Shaping a nanobody against an actinomycete ester cyclase

The surface that this nanobody covers at the outset combines a greasy loop, the side of a strand and one face of a short helix. It belongs to an ester cyclase from Actinomycetes, possibly just one domain of the protein.

Target sequence: MKQPNGVAQIGEFRRAVPDYDVVHEDFVVGEDRVAVRNTVSGTHQGAFLGFEPTGRRITMRTLDIHQVRDGRIVATWHLEDYGGLLAQLSAPAGAAVPGAWA

Starting nanobody: QVQLQESGGGLVQAGSSLRLACAATGSGFSIVLAGWYRQAPGKQRGMVAIILSNGRPFYADSVKGRFTISRDNAKNTVYLQMNSLKPEDTATYYCHALAQFRDEYGLYEDFYWGQGTQVTVSS

Folding the sequences together gives this model.
């Protein structure tokens, strides 16, 4: 199944973080659903959400829960940790900021 | 589709207050995050404030303590209370929001911009 993200978000993010990568950290499989815990990461090389590029590595944590029936996804719950991302973008250079899973 | 409509701009004296509102209209959406950005002539558009769906705010250093962002999820409206206005706050203020849609095929997100509202602060 193709799940398109908003064109403006994807384009803006990819331009700002051209080397982005997604790591699927965890899969939890239940009777009728799969939960996926992800880390999106890359180098902040362009302006994003009004923040000028910092050159630092940044991460965004995401979660998905897919409900599956007969091999098909019938519902999806999706969460993006913009709070963690904004904390990274607004932090002073060299400051340690939370962006990792607990 | 979502449409964003700003209101509340105007011409005021330094030290005054204004309250901007950004009303989001459409069907089948929720706002993941929203914010206010501003652009003065000859300058790049810069972040003023961002608010997450849970109400957590982020502010540019230049407005901390003077501006307050808030949201009313029932009305799909985001507010910017601007106190102690200065001439350097003069700009066109734009609403920007990430809206999430759900349909029979899944979940989609897209960013939307408003048309802008002018704020002019005279000395």
């Amino acid at each position: 199944m193709k799940q398109p993200n908003g064109v403006a978000q994807i384009g803006e993010f990819r331009r700002a973080v051209p080397d982005y990568d997604v790591v699927h950290e965890d899969f939890v499989v239940g009777e009728d659903r799969v939960a996926v815990r992800n880390t999106v990461s890359g180098t902040h090389q362009g302006a994003f959400l009004g923040f000028e590029p910092t050159g630092r590595r940044i991460t965004m944590r995401t979660l998905d829960i897919h409900q599956v029936r007969d091999g098909r996804i019938v519902a999806t719950w999706h969460l993006e940790d913009y709070g963690g991302l904004l904390a990274q973008l607004s932090a002073p250079a060299g400051a340690a900021v939370p962006g990792a899973w607990a | 589709q979502v449409q964003l409509q700003e209101s509340g701009g105007g011409l005021v004296q330094a030290g005054s207050s204004l309250r901007l509102a950004c009303a989001a209209t459409g069907s089948g959406f929720s706002i993941v995050l929203a914010g206010w950005y501003r652009q003065a002539p000859g300058k790049q558009r810069g972040m003023v404030a961002i608010i997450l769906s849970n109400g957590r705010p982020f502010y540019a250093d230049s407005v901390k303590g003077r501006f307050t962002i808030s949201r009313d999820n029932a009305k799909n409206t985001v507010y910017l209370q601007m106190n102690s206005l200065k001439p350097e706050d003069t700009a066109t203020y734009y609403c920007h929001a990430l809206a999430q849609f759900r349909d029979e095929y899944g979940l989609y997100e897209d960013f939307y911009w408003g048309q802008g509202t002018q704020v002019t602060v005279s000395s």

All structures and effects here are computed, with each effect resting on how a predicted interface is rated and none on a measurement. Residues are numbered sequentially along each chain, without an antibody numbering scheme. Mutations are always in the nanobody, and each candidate is compared with the parent sequence, the best design up to that point.

What follows from changing E to N at position 109 in CDR3, where the glutamate lies near the like charge of target E80? The candidate is predicted to bind much more weakly. It has no reliable pose, so contacts cannot explain why removing an apparent repulsion costs so much.

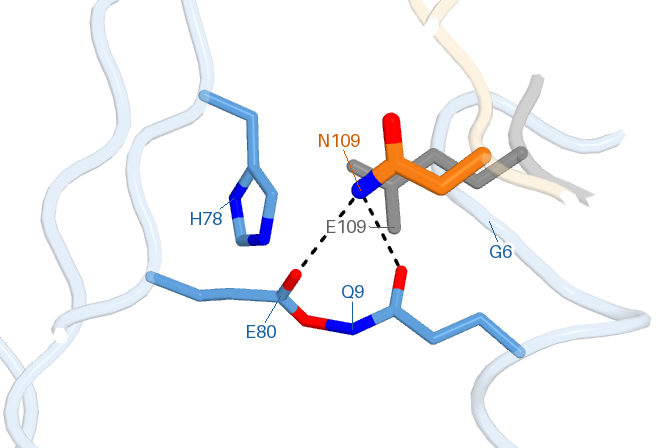
E to N at position 109 near target Q9, H78 and E80, with the old side chain gray, the new one orange and target residues blue. Dashes in these pictures mark polar contacts in a single prediction; a bond that most other predictions lack is treated as absent in the text.

How does E to H at position 109, beside the same target acid, compare? Predicted binding is again far worse, and the nanobody's placement is uncertain. The starting interface may be too fragile to tolerate a change here.

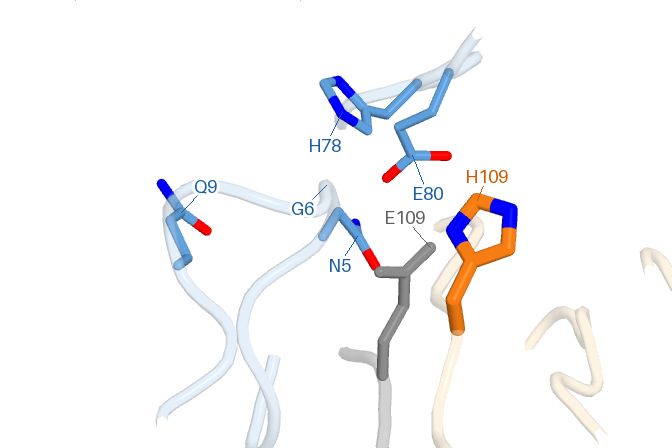
E to H at position 109, with target Q9, H78 and E80.

Does D to Q at position 103 matter, given that this CDR3 aspartate has no lasting contact with the target? This candidate is predicted to bind more tightly and becomes the parent sequence. The glutamine has no lasting contact either, and nanobody M47 loses target F51, so the contacts leave the gain unexplained.

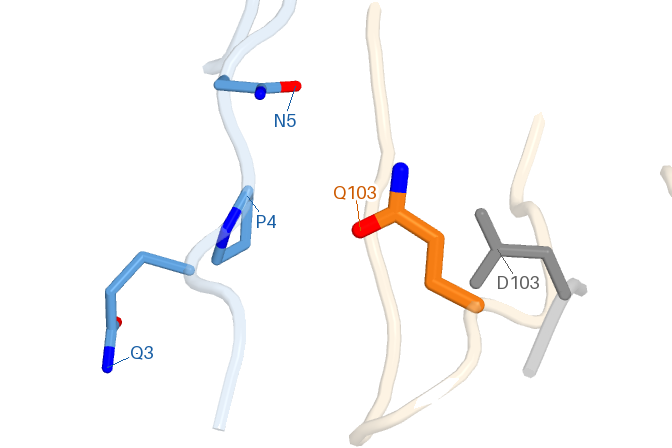
D to Q at position 103, with target Q3, P4 and N5.

What about D to Y at position 110, another CDR3 aspartate without a steady partner? Tighter binding is predicted, and the mutation is carried forward. The pose shifts, and the tyrosine lies against Q3, G6, V7 and A8 in the target's N-terminal loop. Nanobody E109 gains a backbone hydrogen bond with target Q9, and L98 also reaches that residue, while nanobody H96 gives up its hydrogen bond to target E12. The broad ring probably holds the loop against CDR3.

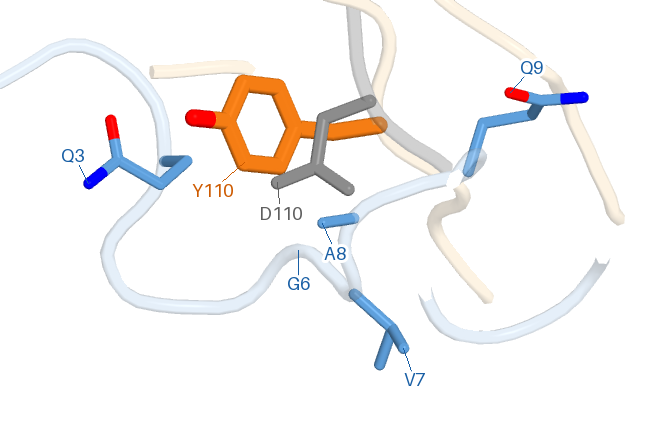
D to Y at position 110, with target Q3, G6, V7, A8 and Q9.

What does E to N at position 109 do in this parent, where the glutamate sits near target E80 and both touches target Q9 and pairs with its backbone? Predicted binding is about the same, and the parent stays. The asparagine keeps the backbone bond and adds hydrogen bonds to target Q9 and E80. The position seems more forgiving with nanobody Y110 in place, a reminder that a mutation's effect depends on its background.

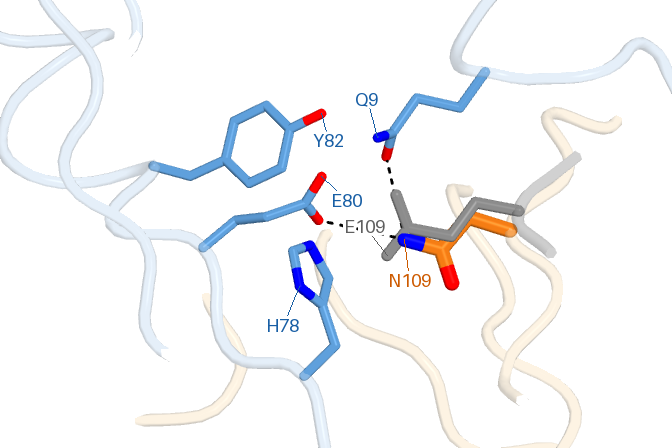
E to N at position 109, with target Q9, H78, E80 and Y82.

Nanobody Y112, at the end of CDR3, rests against target N5 and G6, so what is the effect of Y to T at position 112? The candidate is predicted to bind much worse. Threonine makes no steady contact, the pose moves, and nanobody Y110 loses target Q3 and V7. The two tyrosines appear to support the target's loop together.

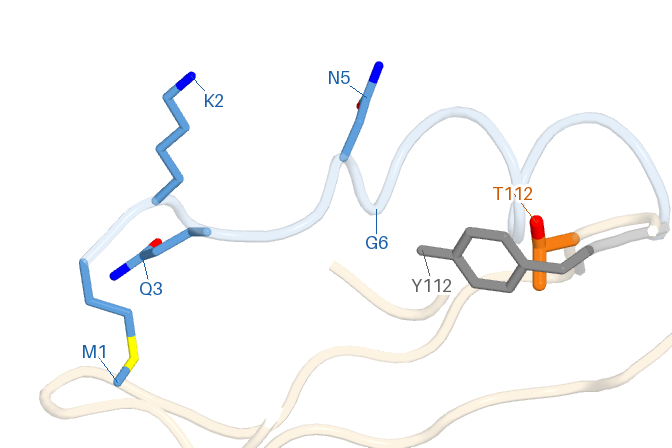
Y to T at position 112, with target Q3, N5 and G6.

How does the nanobody respond to V to I at position 32, a CDR1 residue touching target Y82? The prediction is essentially unchanged, so the valine stays. Isoleucine meets the same ring, and its extra carbon finds no new partner.

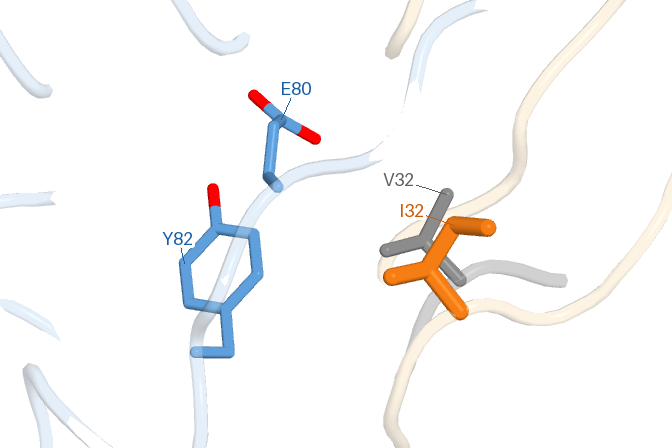
V to I at position 32, with target E80 and Y82.

What happens when F to Y at position 58 is combined with F to D at position 111? The first phenylalanine, in CDR2, covers target G83 and L86. The second, in CDR3, touches target Q9, E12, F48 and L49 and forms a backbone bond with target V7. The pair is predicted to bind far more weakly, with no dependable pose. An acid beside greasy residues and a glutamate is a plausible cause, but neither mutation is tested alone.

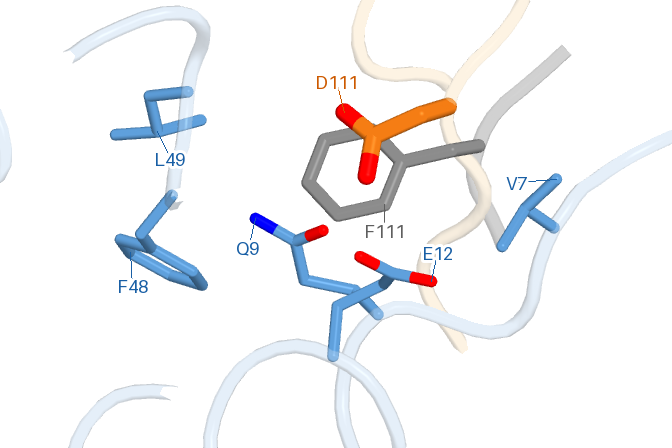
F to D at position 111, with target V7, Q9, E12, F48 and L49.

Where does Y to D at position 112 lead, replacing the ring against target N5 and G6? It leads to much weaker predicted binding and an unresolved pose. Like threonine, aspartate probably offers too little surface for that loop.

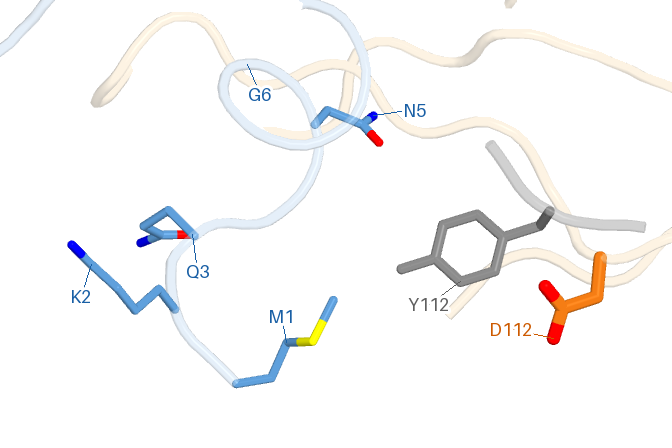
Y to D at position 112, with target Q3, N5 and G6.

How do I to V at position 50 and Y to Q at position 110 fare together, when the CDR2 isoleucine touches target L86 and the tyrosine lines the target's N-terminal loop? This candidate is predicted to bind far worse and cannot be placed with confidence. Both mutations remove nonpolar surface, and their effects cannot be separated.

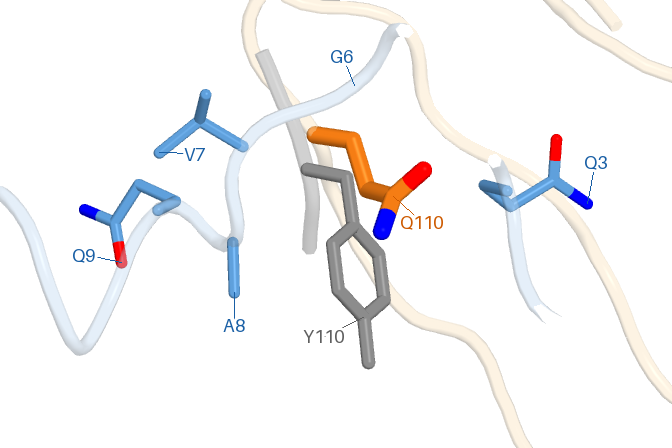
Y to Q at position 110, with target Q3, G6, V7 and A8.

Nanobody L98 in CDR3 touches target Q9 and Y82, and nanobody Y112 touches target N5 and G6. What comes of L to D at position 98 with Y to G at position 112? Predicted binding is much weaker, and no trustworthy pose emerges. The other changes at 112 suggest that losing the ring could be enough, which leaves the aspartate's share unknown.

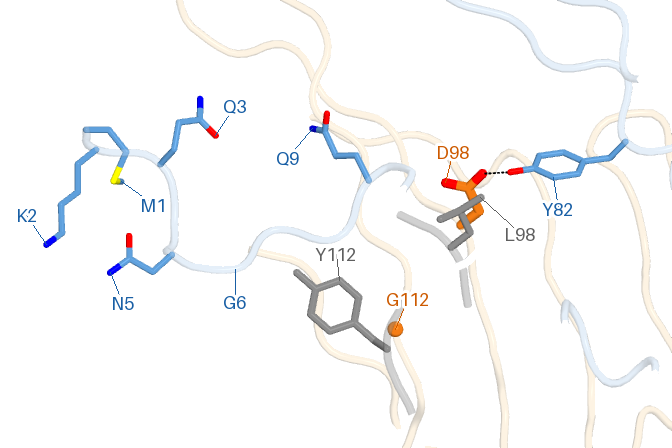
Y to G at position 112 and L to D at position 98, with target N5, G6, Q9 and Y82.

What is the effect of Y to N at position 110 alone, where the ring spans target Q3, G6, V7 and A8? The candidate is predicted to bind more weakly. Asparagine only grazes target Q9, the pose shifts, and nanobody E109 loses its backbone bond to that residue. This largely undoes what the tyrosine brings, suggesting that the ring's contacts matter beyond the removal of the original charge.

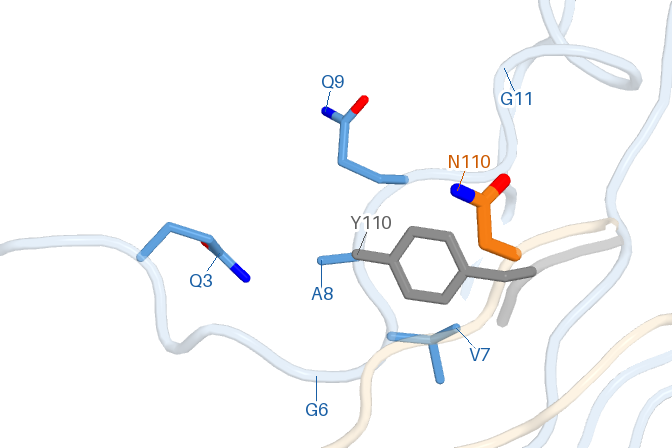
Y to N at position 110, with target Q3, G6, V7, A8 and Q9.

What about F to N at position 58, which lies over target G83 and L86, together with F to W at position 101, a CDR3 site with no steady contact? The result is much worse predicted binding without a settled pose. Taking a ring off the target's helix may be responsible, though the tryptophan could contribute.

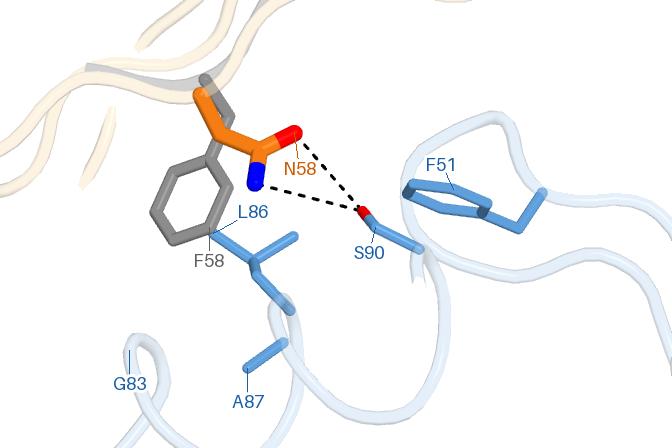
F to N at position 58, with target G83, L86 and A87.

How is the contact with target L86 affected by I to K at position 50? The nanobody is predicted to bind worse. Lysine still reaches target L86 and adds target L49, but nanobody Y37 no longer rests against L49. A charge between two leucines probably costs more than the added contact returns.

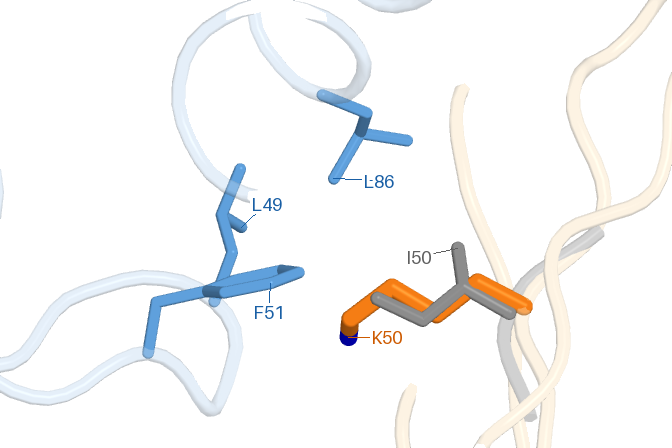
I to K at position 50, with target L49, F51 and L86.

What does reversing the charge near target E80 do, through E to R at position 109, which also bonds to the backbone of target Q9? Predicted binding hardly moves, and the parent is kept. Arginine preserves the backbone bond, touches target H78 and forms a salt bridge with target E80. With acid, amide and base performing alike in this parent, charge here seems to matter little.

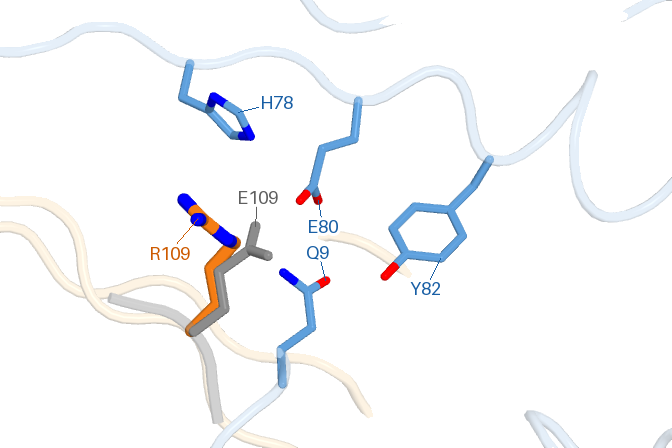
E to R at position 109, with target Q9, H78 and E80.

What results from L to E at position 98, against target Q9 and Y82, along with F to W at position 101, which has no regular partner? The candidate is predicted to bind much more weakly. Glutamate keeps both contacts and hydrogen bonds to target Y82, but brings its charge near target E80. The tryptophan finds no steady contact. Repulsion is a reasonable guess, although neither mutation is isolated.

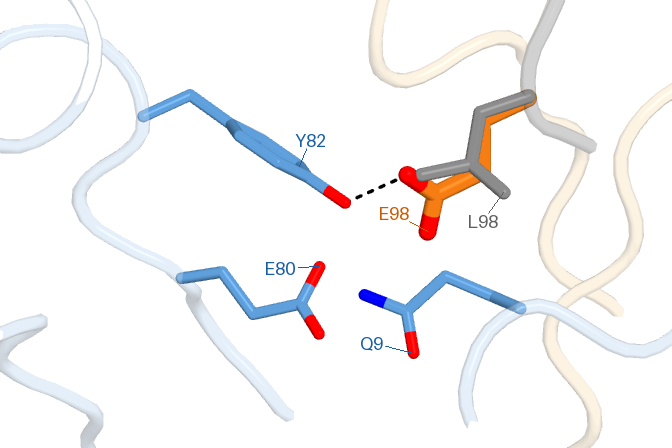
L to E at position 98, with target Q9, E80 and Y82.

Nanobody V32 touches target Y82, while nanobody E109 lies against target Q9 and near E80. How does V to F at position 32 fare with E to T at position 109? Together they are predicted to bind far worse. Phenylalanine adds target L79, threonine keeps only the backbone bond with target Q9, and nanobody L33 loses target L49. The ring may be too bulky, or the branched threonine may disturb CDR3.

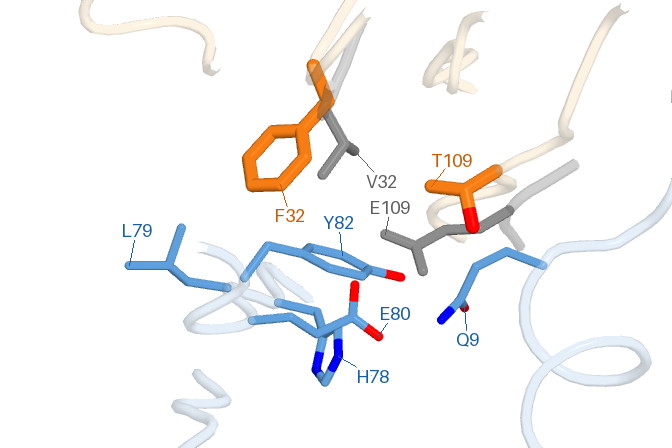
E to T at position 109 and V to F at position 32, with target Q9, L79, E80 and Y82.

What happens with V to I at position 32 and L to T at position 52, in CDR1 and CDR2, both bordering target Y82? This pair is predicted to bind better and becomes the parent sequence. Both new residues still touch that tyrosine, while nanobody R56 gains target G83 and nanobody F58 gains target A87. Since isoleucine alone makes little difference, the gain likely comes from threonine or the pairing, perhaps because a smaller residue lets CDR2 settle closer to the helix.

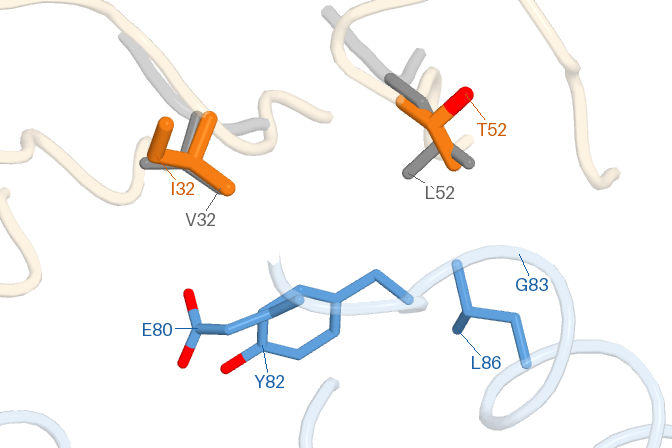
L to T at position 52 and V to I at position 32, with target Y82, G83 and L86.

How does this parent take Y to E at position 110, at the contact with target Q3, G6, V7 and A8? Weaker binding is predicted, so the tyrosine stays. Glutamate holds no steady contact, and nanobody L98 and E109 lose their links to target Q9. As with aspartate and asparagine, a polar side chain seems unable to secure the loop.

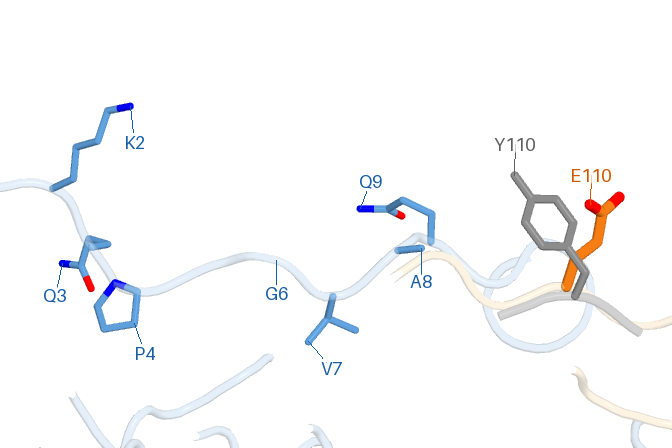
Y to E at position 110, with target Q3, G6, V7, A8 and Q9.

The best design overall carries V to I at position 32, L to T at position 52, D to Q at position 103 and D to Y at position 110. It is predicted to bind much more tightly than the starting nanobody, and its modelled interface is confident.

Final nanobody: QVQLQESGGGLVQAGSSLRLACAATGSGFSIILAGWYRQAPGKQRGMVAIITSNGRPFYADSVKGRFTISRDNAKNTVYLQMNSLKPEDTATYYCHALAQFRQEYGLYEYFYWGQGTQVTVSS

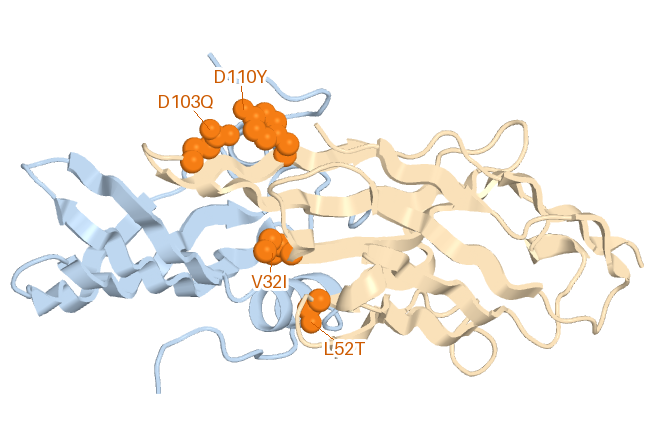
The whole final complex, with the target pale blue, the nanobody pale orange and side chains that differ from the start as orange spheres.

The predictions favor a binder that holds the target's N-terminal loop with tyrosines at 110 and 112, supported by backbone bonds from 109 and 111 to target Q9 and V7. Around target L49 and the helix bearing Y82 and L86, they favor isoleucine over lysine at 50, and isoleucine at 32 paired with a small threonine at 52. Nanobody F58, L98 and F111 appear worth keeping, though they are changed only in pairs. Glutamine is preferred to aspartate at 103, and position 109 accepts glutamate, asparagine or arginine once Y110 is present. The main things to avoid are small or polar replacements for the two tyrosines and charges among the greasy contacts, since an added hydrogen bond or salt bridge does not by itself bring tighter predicted binding.